Designing an antibody against a plasmid stabilization protein

How does an antibody grip a surface that is both oily and charged? This site on a plasmid stabilization system protein from Anaerovibrio sets leucines and tryptophans, which prefer burial, near aspartates and arginines, which need water or a polar partner. The structures here are computer models of the complex, and every outcome is predicted from them rather than measured.

Target: MKYTVIVSPNAKEQLVTKAAELTIVQDEALGQKFIDAFISGKESLENMPERGARRLKYLPPMYRLIPFWLHLWLVYRVNKKEKVVYIDLVLDDRSDYGSLFDT

Starting antibody Fv: VH: QVQLQQWGAGLLKPSETLSLTCAVYGGDSDYYTISWIRQPPGKGLEWIGEIDVNGNSLYNPSLKSRVTISVDTSKNQFSLKLSSVTAADTAVYYCARIGMMIFGDRPVNWGQGTLVTVSS VL: DVVMTQSPLSLPVTPGEPASISCRSSQSLLGSNGKSNLDWYLQKPGQSPQLLIYLGSKRASGVPDRFSGSGSGTDFTLKISRVEAEDVGVYYCMQILQTPPTFGQGTKVEIK

Computed backbone of the complex, before any changes:
Amino acid sequence: MKYTVIVSPNAKEQLVTKAAELTIVQDEALGQKFIDAFISGKESLENMPERGARRLKYLPPMYRLIPFWLHLWLVYRVNKKEKVVYIDLVLDDRSDYGSLFDT
Amino acid sequence: QVQLQQWGAGLLKPSETLSLTCAVYGGDSDYYTISWIRQPPGKGLEWIGEIDVNGNSLYNPSLKSRVTISVDTSKNQFSLKLSSVTAADTAVYYCARIGMMIFGDRPVNWGQGTLVTVSS
Amino acid sequence: DVVMTQSPLSLPVTPGEPASISCRSSQSLLGSNGKSNLDWYLQKPGQSPQLLIYLGSKRASGVPDRFSGSGSGTDFTLKISRVEAEDVGVYYCMQILQTPPTFGQGTKVEIK
Repeated sequence: MKYTVIVSPNAKEQLVTKAAELTIVQDEALGQKFIDAFISGKESLENMPERGARRLKYLPPMYRLIPFWLHLWLVYRVNKKEKVVYIDLVLDDRSDYGSLFDT
Repeated sequence: QVQLQQWGAGLLKPSETLSLTCAVYGGDSDYYTISWIRQPPGKGLEWIGEIDVNGNSLYNPSLKSRVTISVDTSKNQFSLKLSSVTAADTAVYYCARIGMMIFGDRPVNWGQGTLVTVSS
Repeated sequence: DVVMTQSPLSLPVTPGEPASISCRSSQSLLGSNGKSNLDWYLQKPGQSPQLLIYLGSKRASGVPDRFSGSGSGTDFTLKISRVEAEDVGVYYCMQILQTPPTFGQGTKVEIK
């Protein structure tokens, strides 16, 4: 049975901003490839969403990660009862997302 | 322990295509990104581009028109092609794995480097 | 592109003495959460570069305590509290905030 995948407003804004950046710095084709990679990653969470890495040093324990584009990861949580996945944000594994939870 | 091994032709004529391969051994992750970086003799380092195991790539705008980076995921091999070379492309070329270990240190591993000389 | 400027470009040192290398970026390297996107590398003679410091101040695995990184925004410093013979080589700062990632010119550290 497939999960419903919901993208938060914050994650949507991050994705739009990144796609625009890639379009400007490189070209429209790269911006579209980025969006396609995100869509593929999002759709992959419809099945077996609990496969993503969980015990993260720098994130609250309900969050899981899957990669989708170079150094970018989807940060999401799973509601098994409702069969819903929430993609809450996009993180770059080279930047300092872990320092928000530096403990 | 991750190790990167490079190979490819080291001597080229102008207008030829540079072709290098980088193989990744000993990784404990199914996902990572490989960068290509070059260093002209006696000069600093220049990032060429990167690619992940799914084939998503990003190039330095200064080289974008001549660069192709590709991956053969069945072999964990990554290729760099740089077309229409000139003497300005003479450099030591490195592949490097630059990423994040979610539960540990930042994984950074460099290949041994390959000197590519473009004759005049 | 973000321009990275190192000083000094040449740093002769006496073993046992401290050393300090400055790196300045043409744009702020602060990420959205206020942390710096700056790495330090050492390239020993005849070797590939190796990571010393990441995110401005974190030591990579296996890097001795004598190496430390500090600074934020546009101004960064790498310090070696007591230089050893094995510390000779060229030190590079690297920014990873914007594409393309860019490096400083390098600082050659050598024994007097």

Numbering is sequential along each chain. Antibody residues are marked VH or VL, and unmarked residues belong to the target. Each variant is built on and compared with the working design, the best so far, which changes only where stated.

Problem: VH Asp52 hydrogen-bonds to the Leu70 backbone, VH Asn56 rests on Trp69 and Leu70, VH Met100 meets Asp93, and VL Asn33 bonds to the Asp96 backbone. What comes of VH Asp52Val, Asn56Val and Met100His with VL Asn33Tyr?

Solution: The predicted effect is strongly negative, with no reliable binding geometry. Valine cannot make side-chain hydrogen bonds, which may contribute.

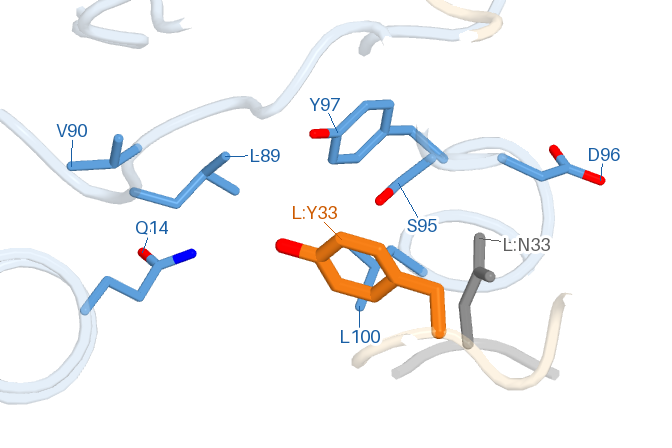
VL Asn33Tyr near Asp96 and Tyr97, with the old side chain gray, the new one orange and target residues blue. Dashes in these pictures mark polar contacts in a single prediction; the description keeps to bonds found in a majority of the models.

Problem: VH Asn56 contacts Trp69 and Leu70, VL Asn33 and Leu55 contact Asp96, and VL Lys58 has no lasting partner. How does VH Asn56Arg fare with VL Asn33Val, Leu55Ile and Lys58Pro?

Solution: The variant is predicted to destabilize the complex severely, leaving its placement uncertain. Disturbing polar contacts in both chains may be responsible.

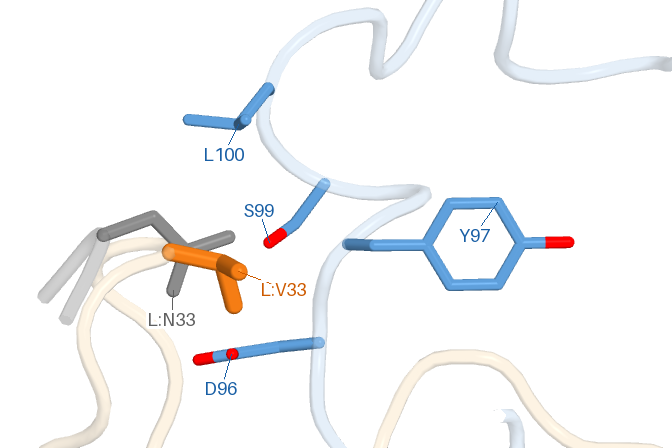
VL Asn33Val, overlaid on the earlier pose, near Asp96 and Leu100.

Problem: What about VH Asn56Ser, shortening the residue against Trp69 and Leu70, with VL Pro101Ala, in CDR-L3 and clear of the target?

Solution: Binding is predicted to weaken greatly, and no dependable pose emerges. Serine may be too short, though losing proline could also loosen CDR-L3.

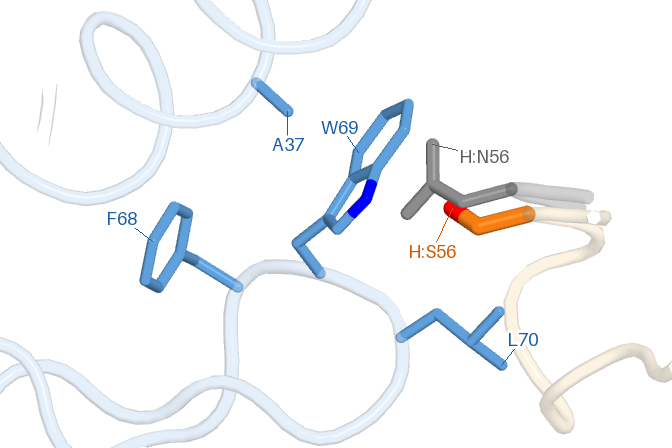
VH Asn56Ser beside Trp69 and Leu70.

Problem: VH Glu50 touches Leu70 and hydrogen-bonds to His71, while VH Phe103 leans on Leu56. What do VH Glu50Leu and Phe103Leu do?

Solution: They are predicted to destabilize the complex badly, and the model cannot place the antibody reliably. Leucine plausibly makes a poor neighbor for the polar His71.

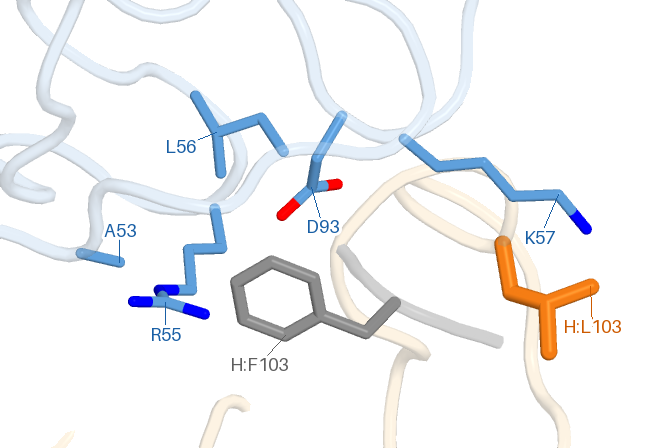
VH Phe103Leu, overlaid on the earlier pose, near Arg55 and Leu56.

Problem: In CDR-H2, VH Val53 has no regular partner and VH Leu58 touches Gln26 and Leu70. What follows from VH Val53Gln and Leu58Ile?

Solution: The predicted effect is neutral. The glutamine stays free, and the isoleucine adds Leu30 while VH Phe103 loses Leu56, apparently an even trade.

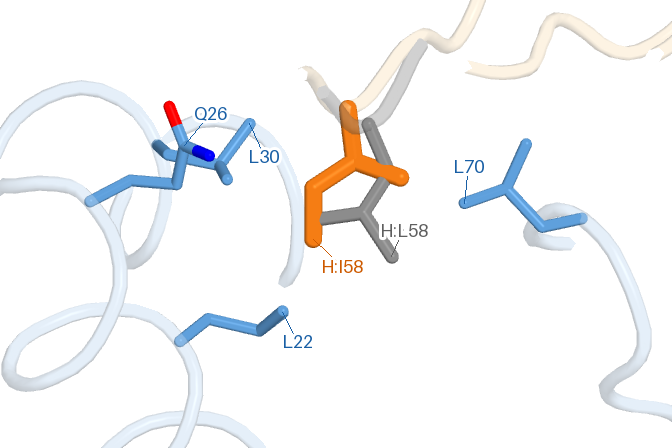
VH Leu58Ile among Gln26, Leu30 and Leu70.

Problem: VH Asp52 bonds to the Leu70 backbone, and VH Ile98 grazes His71. How do VH Asp52Ser and Ile98Leu compare?

Solution: They are predicted to weaken binding sharply, without a trustworthy pose. Serine is polar but may lack the aspartate's reach.

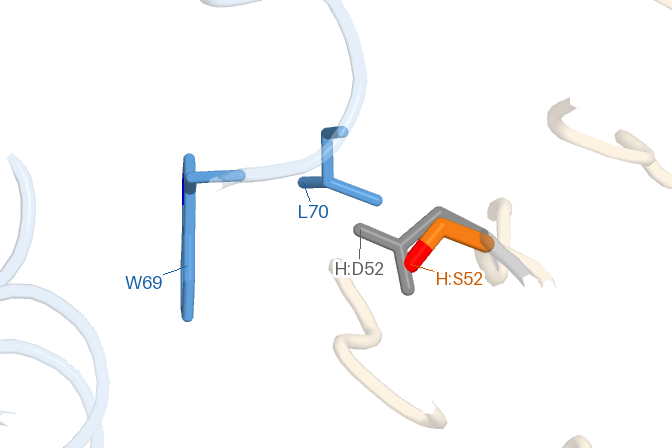
VH Asp52Ser, overlaid on the earlier pose, near Trp69 and Leu70.

Problem: VH Tyr31, in CDR-H1, covers Pro67 and Leu70 and, like VH Asp52, bonds to the Leu70 backbone. What happens with VH Tyr31Pro and Asp52Lys?

Solution: The predicted effect is heavily negative and the docking unresolved. Removing a ring and reversing a charge probably disrupts the hold on Leu70.

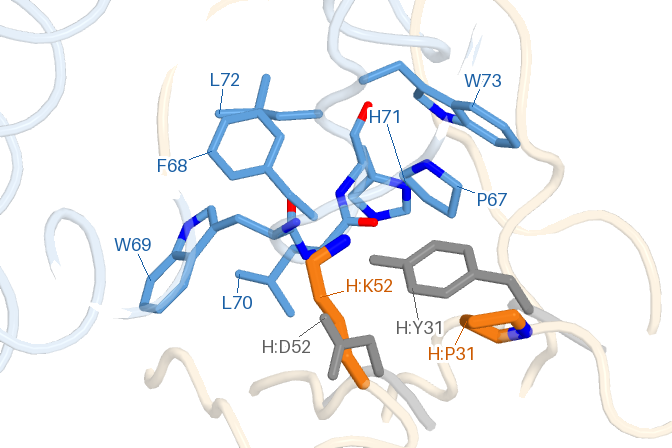
VH Tyr31Pro and Asp52Lys, overlaid on the earlier pose, near Pro67 and Leu70.

Problem: VH Ile51 and Ile98 brush Leu70 and His71 respectively, while VH Asp52 and Arg106 bond to the backbones of Leu70 and Arg94. What of VH Ile51Val, Asp52Tyr, Ile98Ala and Arg106His?

Solution: This set is predicted to destabilize the complex greatly, with no convincing arrangement. Both backbone bonds are at risk, but no single cause can be isolated.

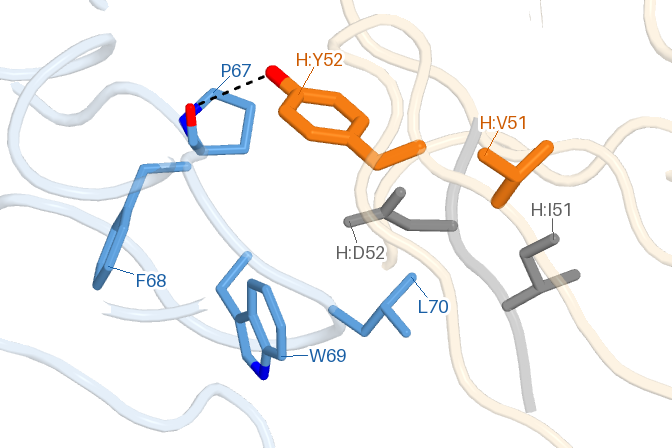
VH Asp52Tyr and Ile51Val near Trp69 and Leu70.

Problem: VH Ser57 skims Leu30, Trp69 and Leu70, and VL Asn33 bonds to the Asp96 backbone and touches Leu100. Where do VH Ser57Gly and VL Asn33Leu lead?

Solution: Binding is predicted to weaken. The leucine adds Tyr97 but bonds to Asp96 only through its own backbone, and VH Lys64 loses its bond to Gln26. Extra packing seems not to replace polar pairing, though glycine may also loosen CDR-H2.

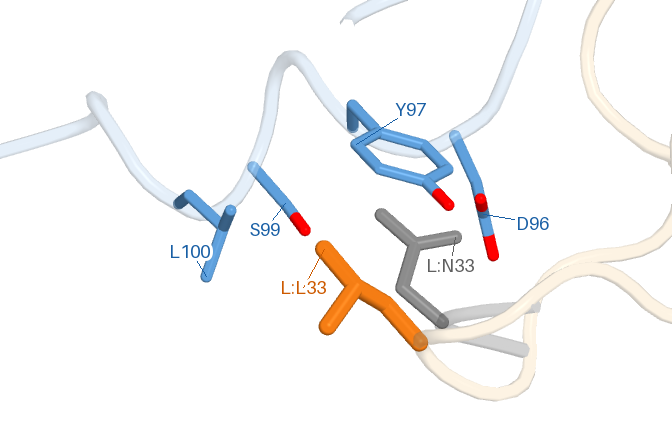
VL Asn33Leu beside Asp96, Tyr97 and Leu100.

Problem: VH Asp52 and Asn56 meet Leu70, VH Arg106 bonds to the Arg94 backbone, and VL Lys35 grazes Asp96. What results from VH Asp52Glu, Asn56Asp and Arg106Leu with VL Lys35Phe?

Solution: The predicted effect is steeply negative, with no settled pose. The added negative charge may suit neither the oily Leu70 nor the acidic Asp96.

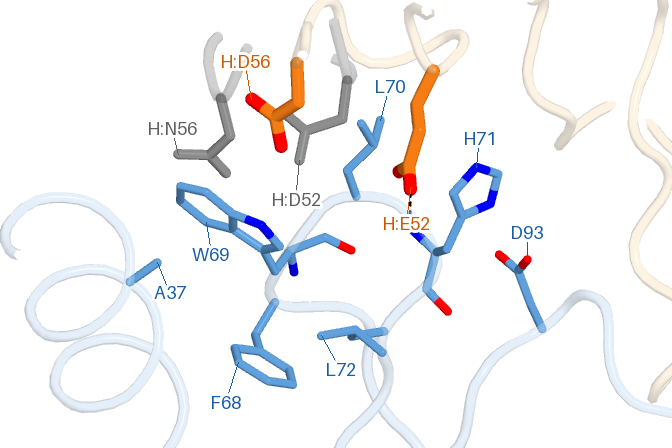
VH Asp52Glu and Asn56Asp near Trp69, Leu70 and His71.

Problem: VH Ser57 only brushes Leu30, Trp69 and Leu70, as VH Ile98 does His71. What do the bulkier VH Ser57Leu and Ile98Trp bring?

Solution: Predicted binding is essentially unchanged, and both remain marginal contacts. New CDR-H3 backbone bonds to Asp93 perhaps offset bonds lost at Leu70, His71 and Gln26.

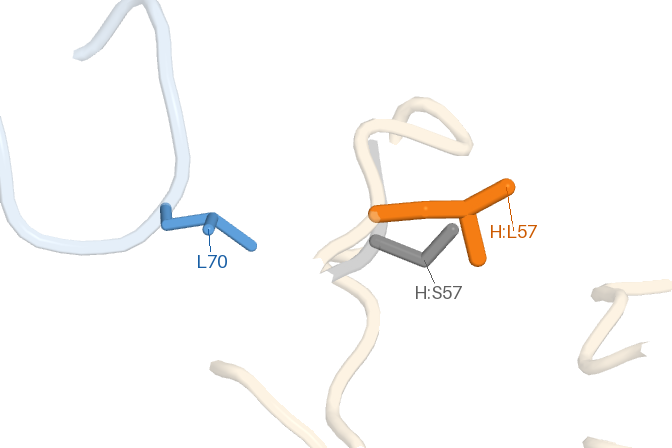
VH Ser57Leu near Leu70.

Problem: VH Met100, in CDR-H3, lies against Asp93, and VL Pro101 has no stable contact. How do VH Met100Ser and VL Pro101Tyr fare?

Solution: The pair is predicted to stabilize the complex and becomes the working design. The serine still meets Asp93, the tyrosine hydrogen-bonds to Arg94, and VL Lys58 reaches Asp96. Polar groups plausibly suit this charged loop.

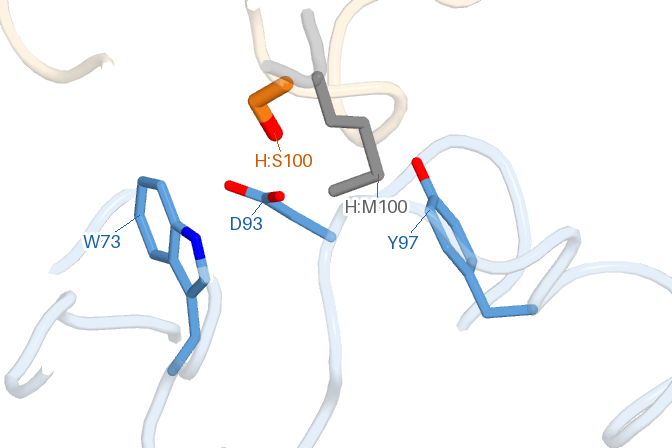
VH Met100Ser near Trp73, Asp93 and Tyr97.

Problem: VH Phe103 now rests on Arg55, and VL Leu55 on Ser95 and Asp96. What changes with VH Phe103Pro and VL Leu55Ile?

Solution: The predicted effect is negligible. Proline meets Leu56 and Tyr58 instead, and isoleucine keeps Asp96, suggesting that both positions tolerate other nonpolar shapes.

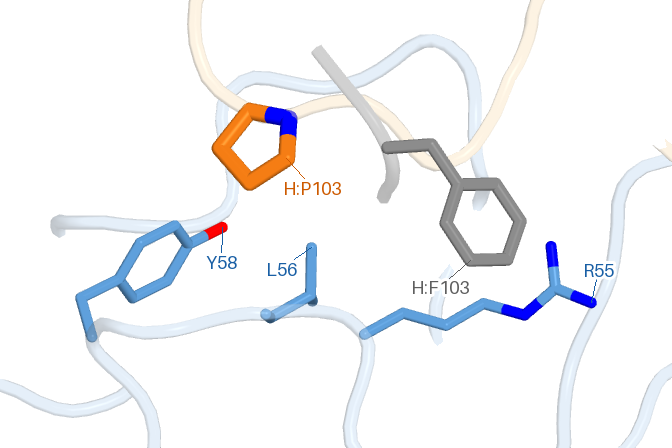
VH Phe103Pro near Arg55, Leu56 and Tyr58, with the old binder overlaid on the new pose.

Problem: VH Asn54 is unengaged, VH Leu58 touches Gln26, Leu30 and Leu70, VH Met101 lies along Asp93 to Tyr97, and VL Thr99 bonds to Gln26. What about VH Asn54Arg, Leu58Val and Met101Ser with VL Thr99Tyr?

Solution: These mutations are predicted to strengthen binding and enter the working design. Arginine bonds to the Pro67 backbone, and serine to the backbones of Arg94 and Ser95. Valine adds Leu22, while tyrosine covers Leu22 and Val25 and bonds to Glu21 and His71. Pairing exposed backbone and burying the target's helix could both help.

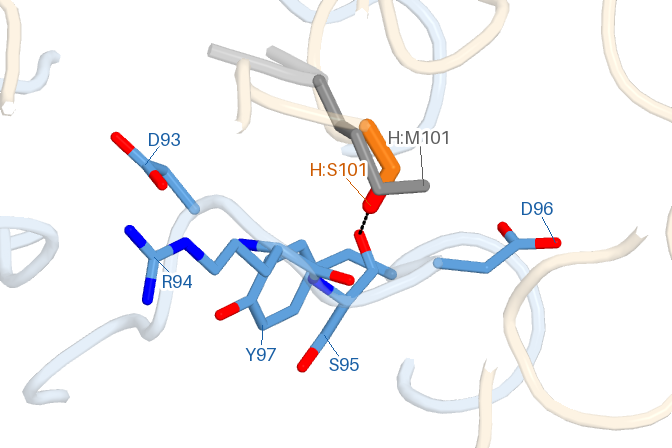
VH Met101Ser beside Asp93, Arg94 and Ser95.

Problem: VH Ile102 touches Leu56, Leu91 and Tyr97 and pairs backbones with Asp93, whereas VL Gly31 contacts nothing consistently. What follows from VH Ile102Gln and VL Gly31Asp?

Solution: The predicted effect is positive, and the working design takes both. The aspartate hydrogen-bonds to Ser95, which may help, but the glutamine keeps no lasting contact. The contacts alone do not explain the gain.

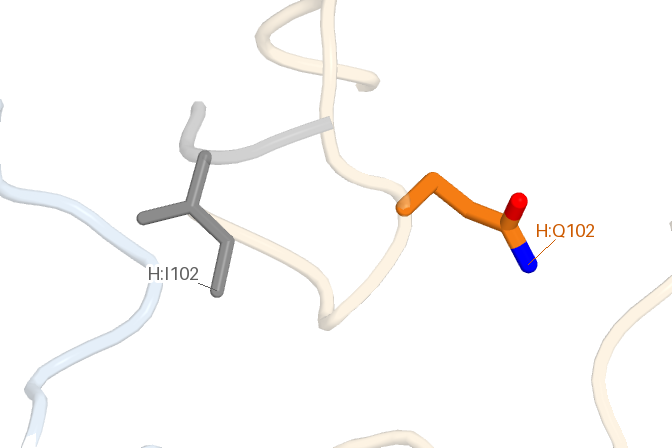
VH Ile102Gln, with the old binder overlaid on the new pose and no target residue close enough to draw.

Problem: VH Tyr31 covers Pro67 and Leu70 and bonds to the Leu70 backbone, while VL Tyr99 covers Leu22 and Val25. What do VH Tyr31Phe and VL Tyr99Asp do?

Solution: They are predicted to weaken binding greatly. Phenylalanine keeps the packing and adds Trp73 but loses the hydrogen bond. Aspartate only skims the helix, putting a charge near oily residues and Glu21. Either could be costly.

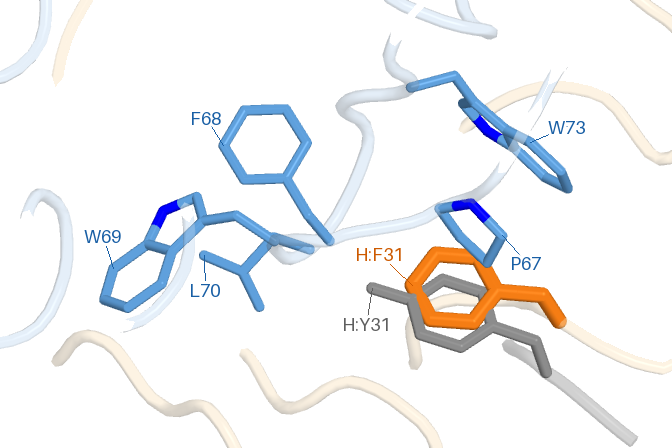
VH Tyr31Phe beside Pro67, Leu70 and Trp73.

Problem: VH Ser101 now just grazes Asp93, and VL Tyr101 bonds to Arg94. How do VH Ser101Gln and VL Tyr101Ala compare?

Solution: Predicted binding stays about level. Glutamine also grazes Asp93, and alanine gives up the Arg94 bond, which therefore seems dispensable here.

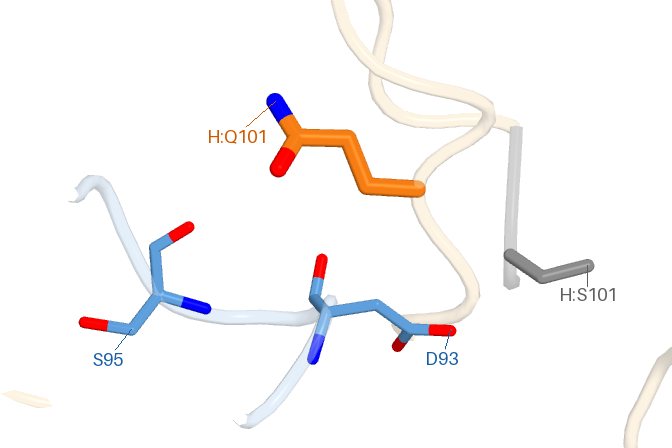
VH Ser101Gln near Asp93 and Ser95, with the old binder overlaid on the new pose.

The best design carries VH Asn54Arg, Leu58Val, Met100Ser, Met101Ser and Ile102Gln with VL Gly31Asp, Thr99Tyr and Pro101Tyr. It is predicted to bind far more strongly than the start, through a confidently modeled interface.

Final sequence: VH: QVQLQQWGAGLLKPSETLSLTCAVYGGDSDYYTISWIRQPPGKGLEWIGEIDVRGNSVYNPSLKSRVTISVDTSKNQFSLKLSSVTAADTAVYYCARIGSSQFGDRPVNWGQGTLVTVSS VL: DVVMTQSPLSLPVTPGEPASISCRSSQSLLDSNGKSNLDWYLQKPGQSPQLLIYLGSKRASGVPDRFSGSGSGTDFTLKISRVEAEDVGVYYCMQILQYPYTFGQGTKVEIK

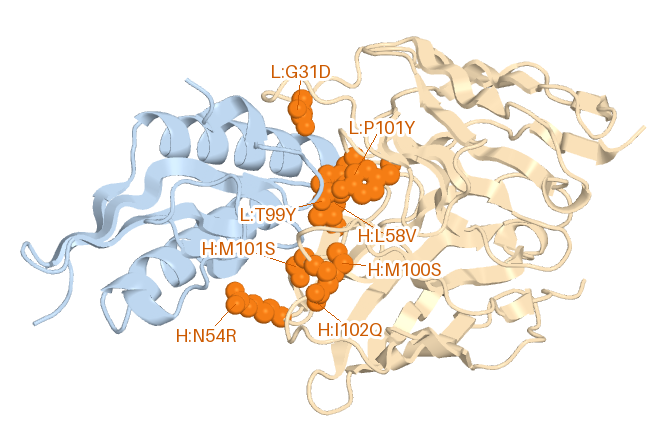
The final complex, with the target pale blue, the binder pale orange and mutated side chains as orange spheres.

What does this target want? Around Pro67 to His71, the predictions favor packing combined with hydrogen bonds, supplied by VH Tyr31, Glu50, Asp52 and Arg54, with VH Asn56 against Trp69. On the helix from Leu22 to Leu30, they favor an aromatic ring at VL 99 and a branched nonpolar residue at VH 58. Around Asp93 to Asp96, they favor polar partners such as VH Arg106 and VL Asp31, Asn33 and Lys58, with polar residues at VH 100 to 102.

The predictions argue against replacing VH Asp52, VH Asn56 or VL Asn33, since every variant doing so fares worse, and against losing the tyrosines at VH 31 and VL 99 together. Because mutations always come in groups, these preferences remain inferences.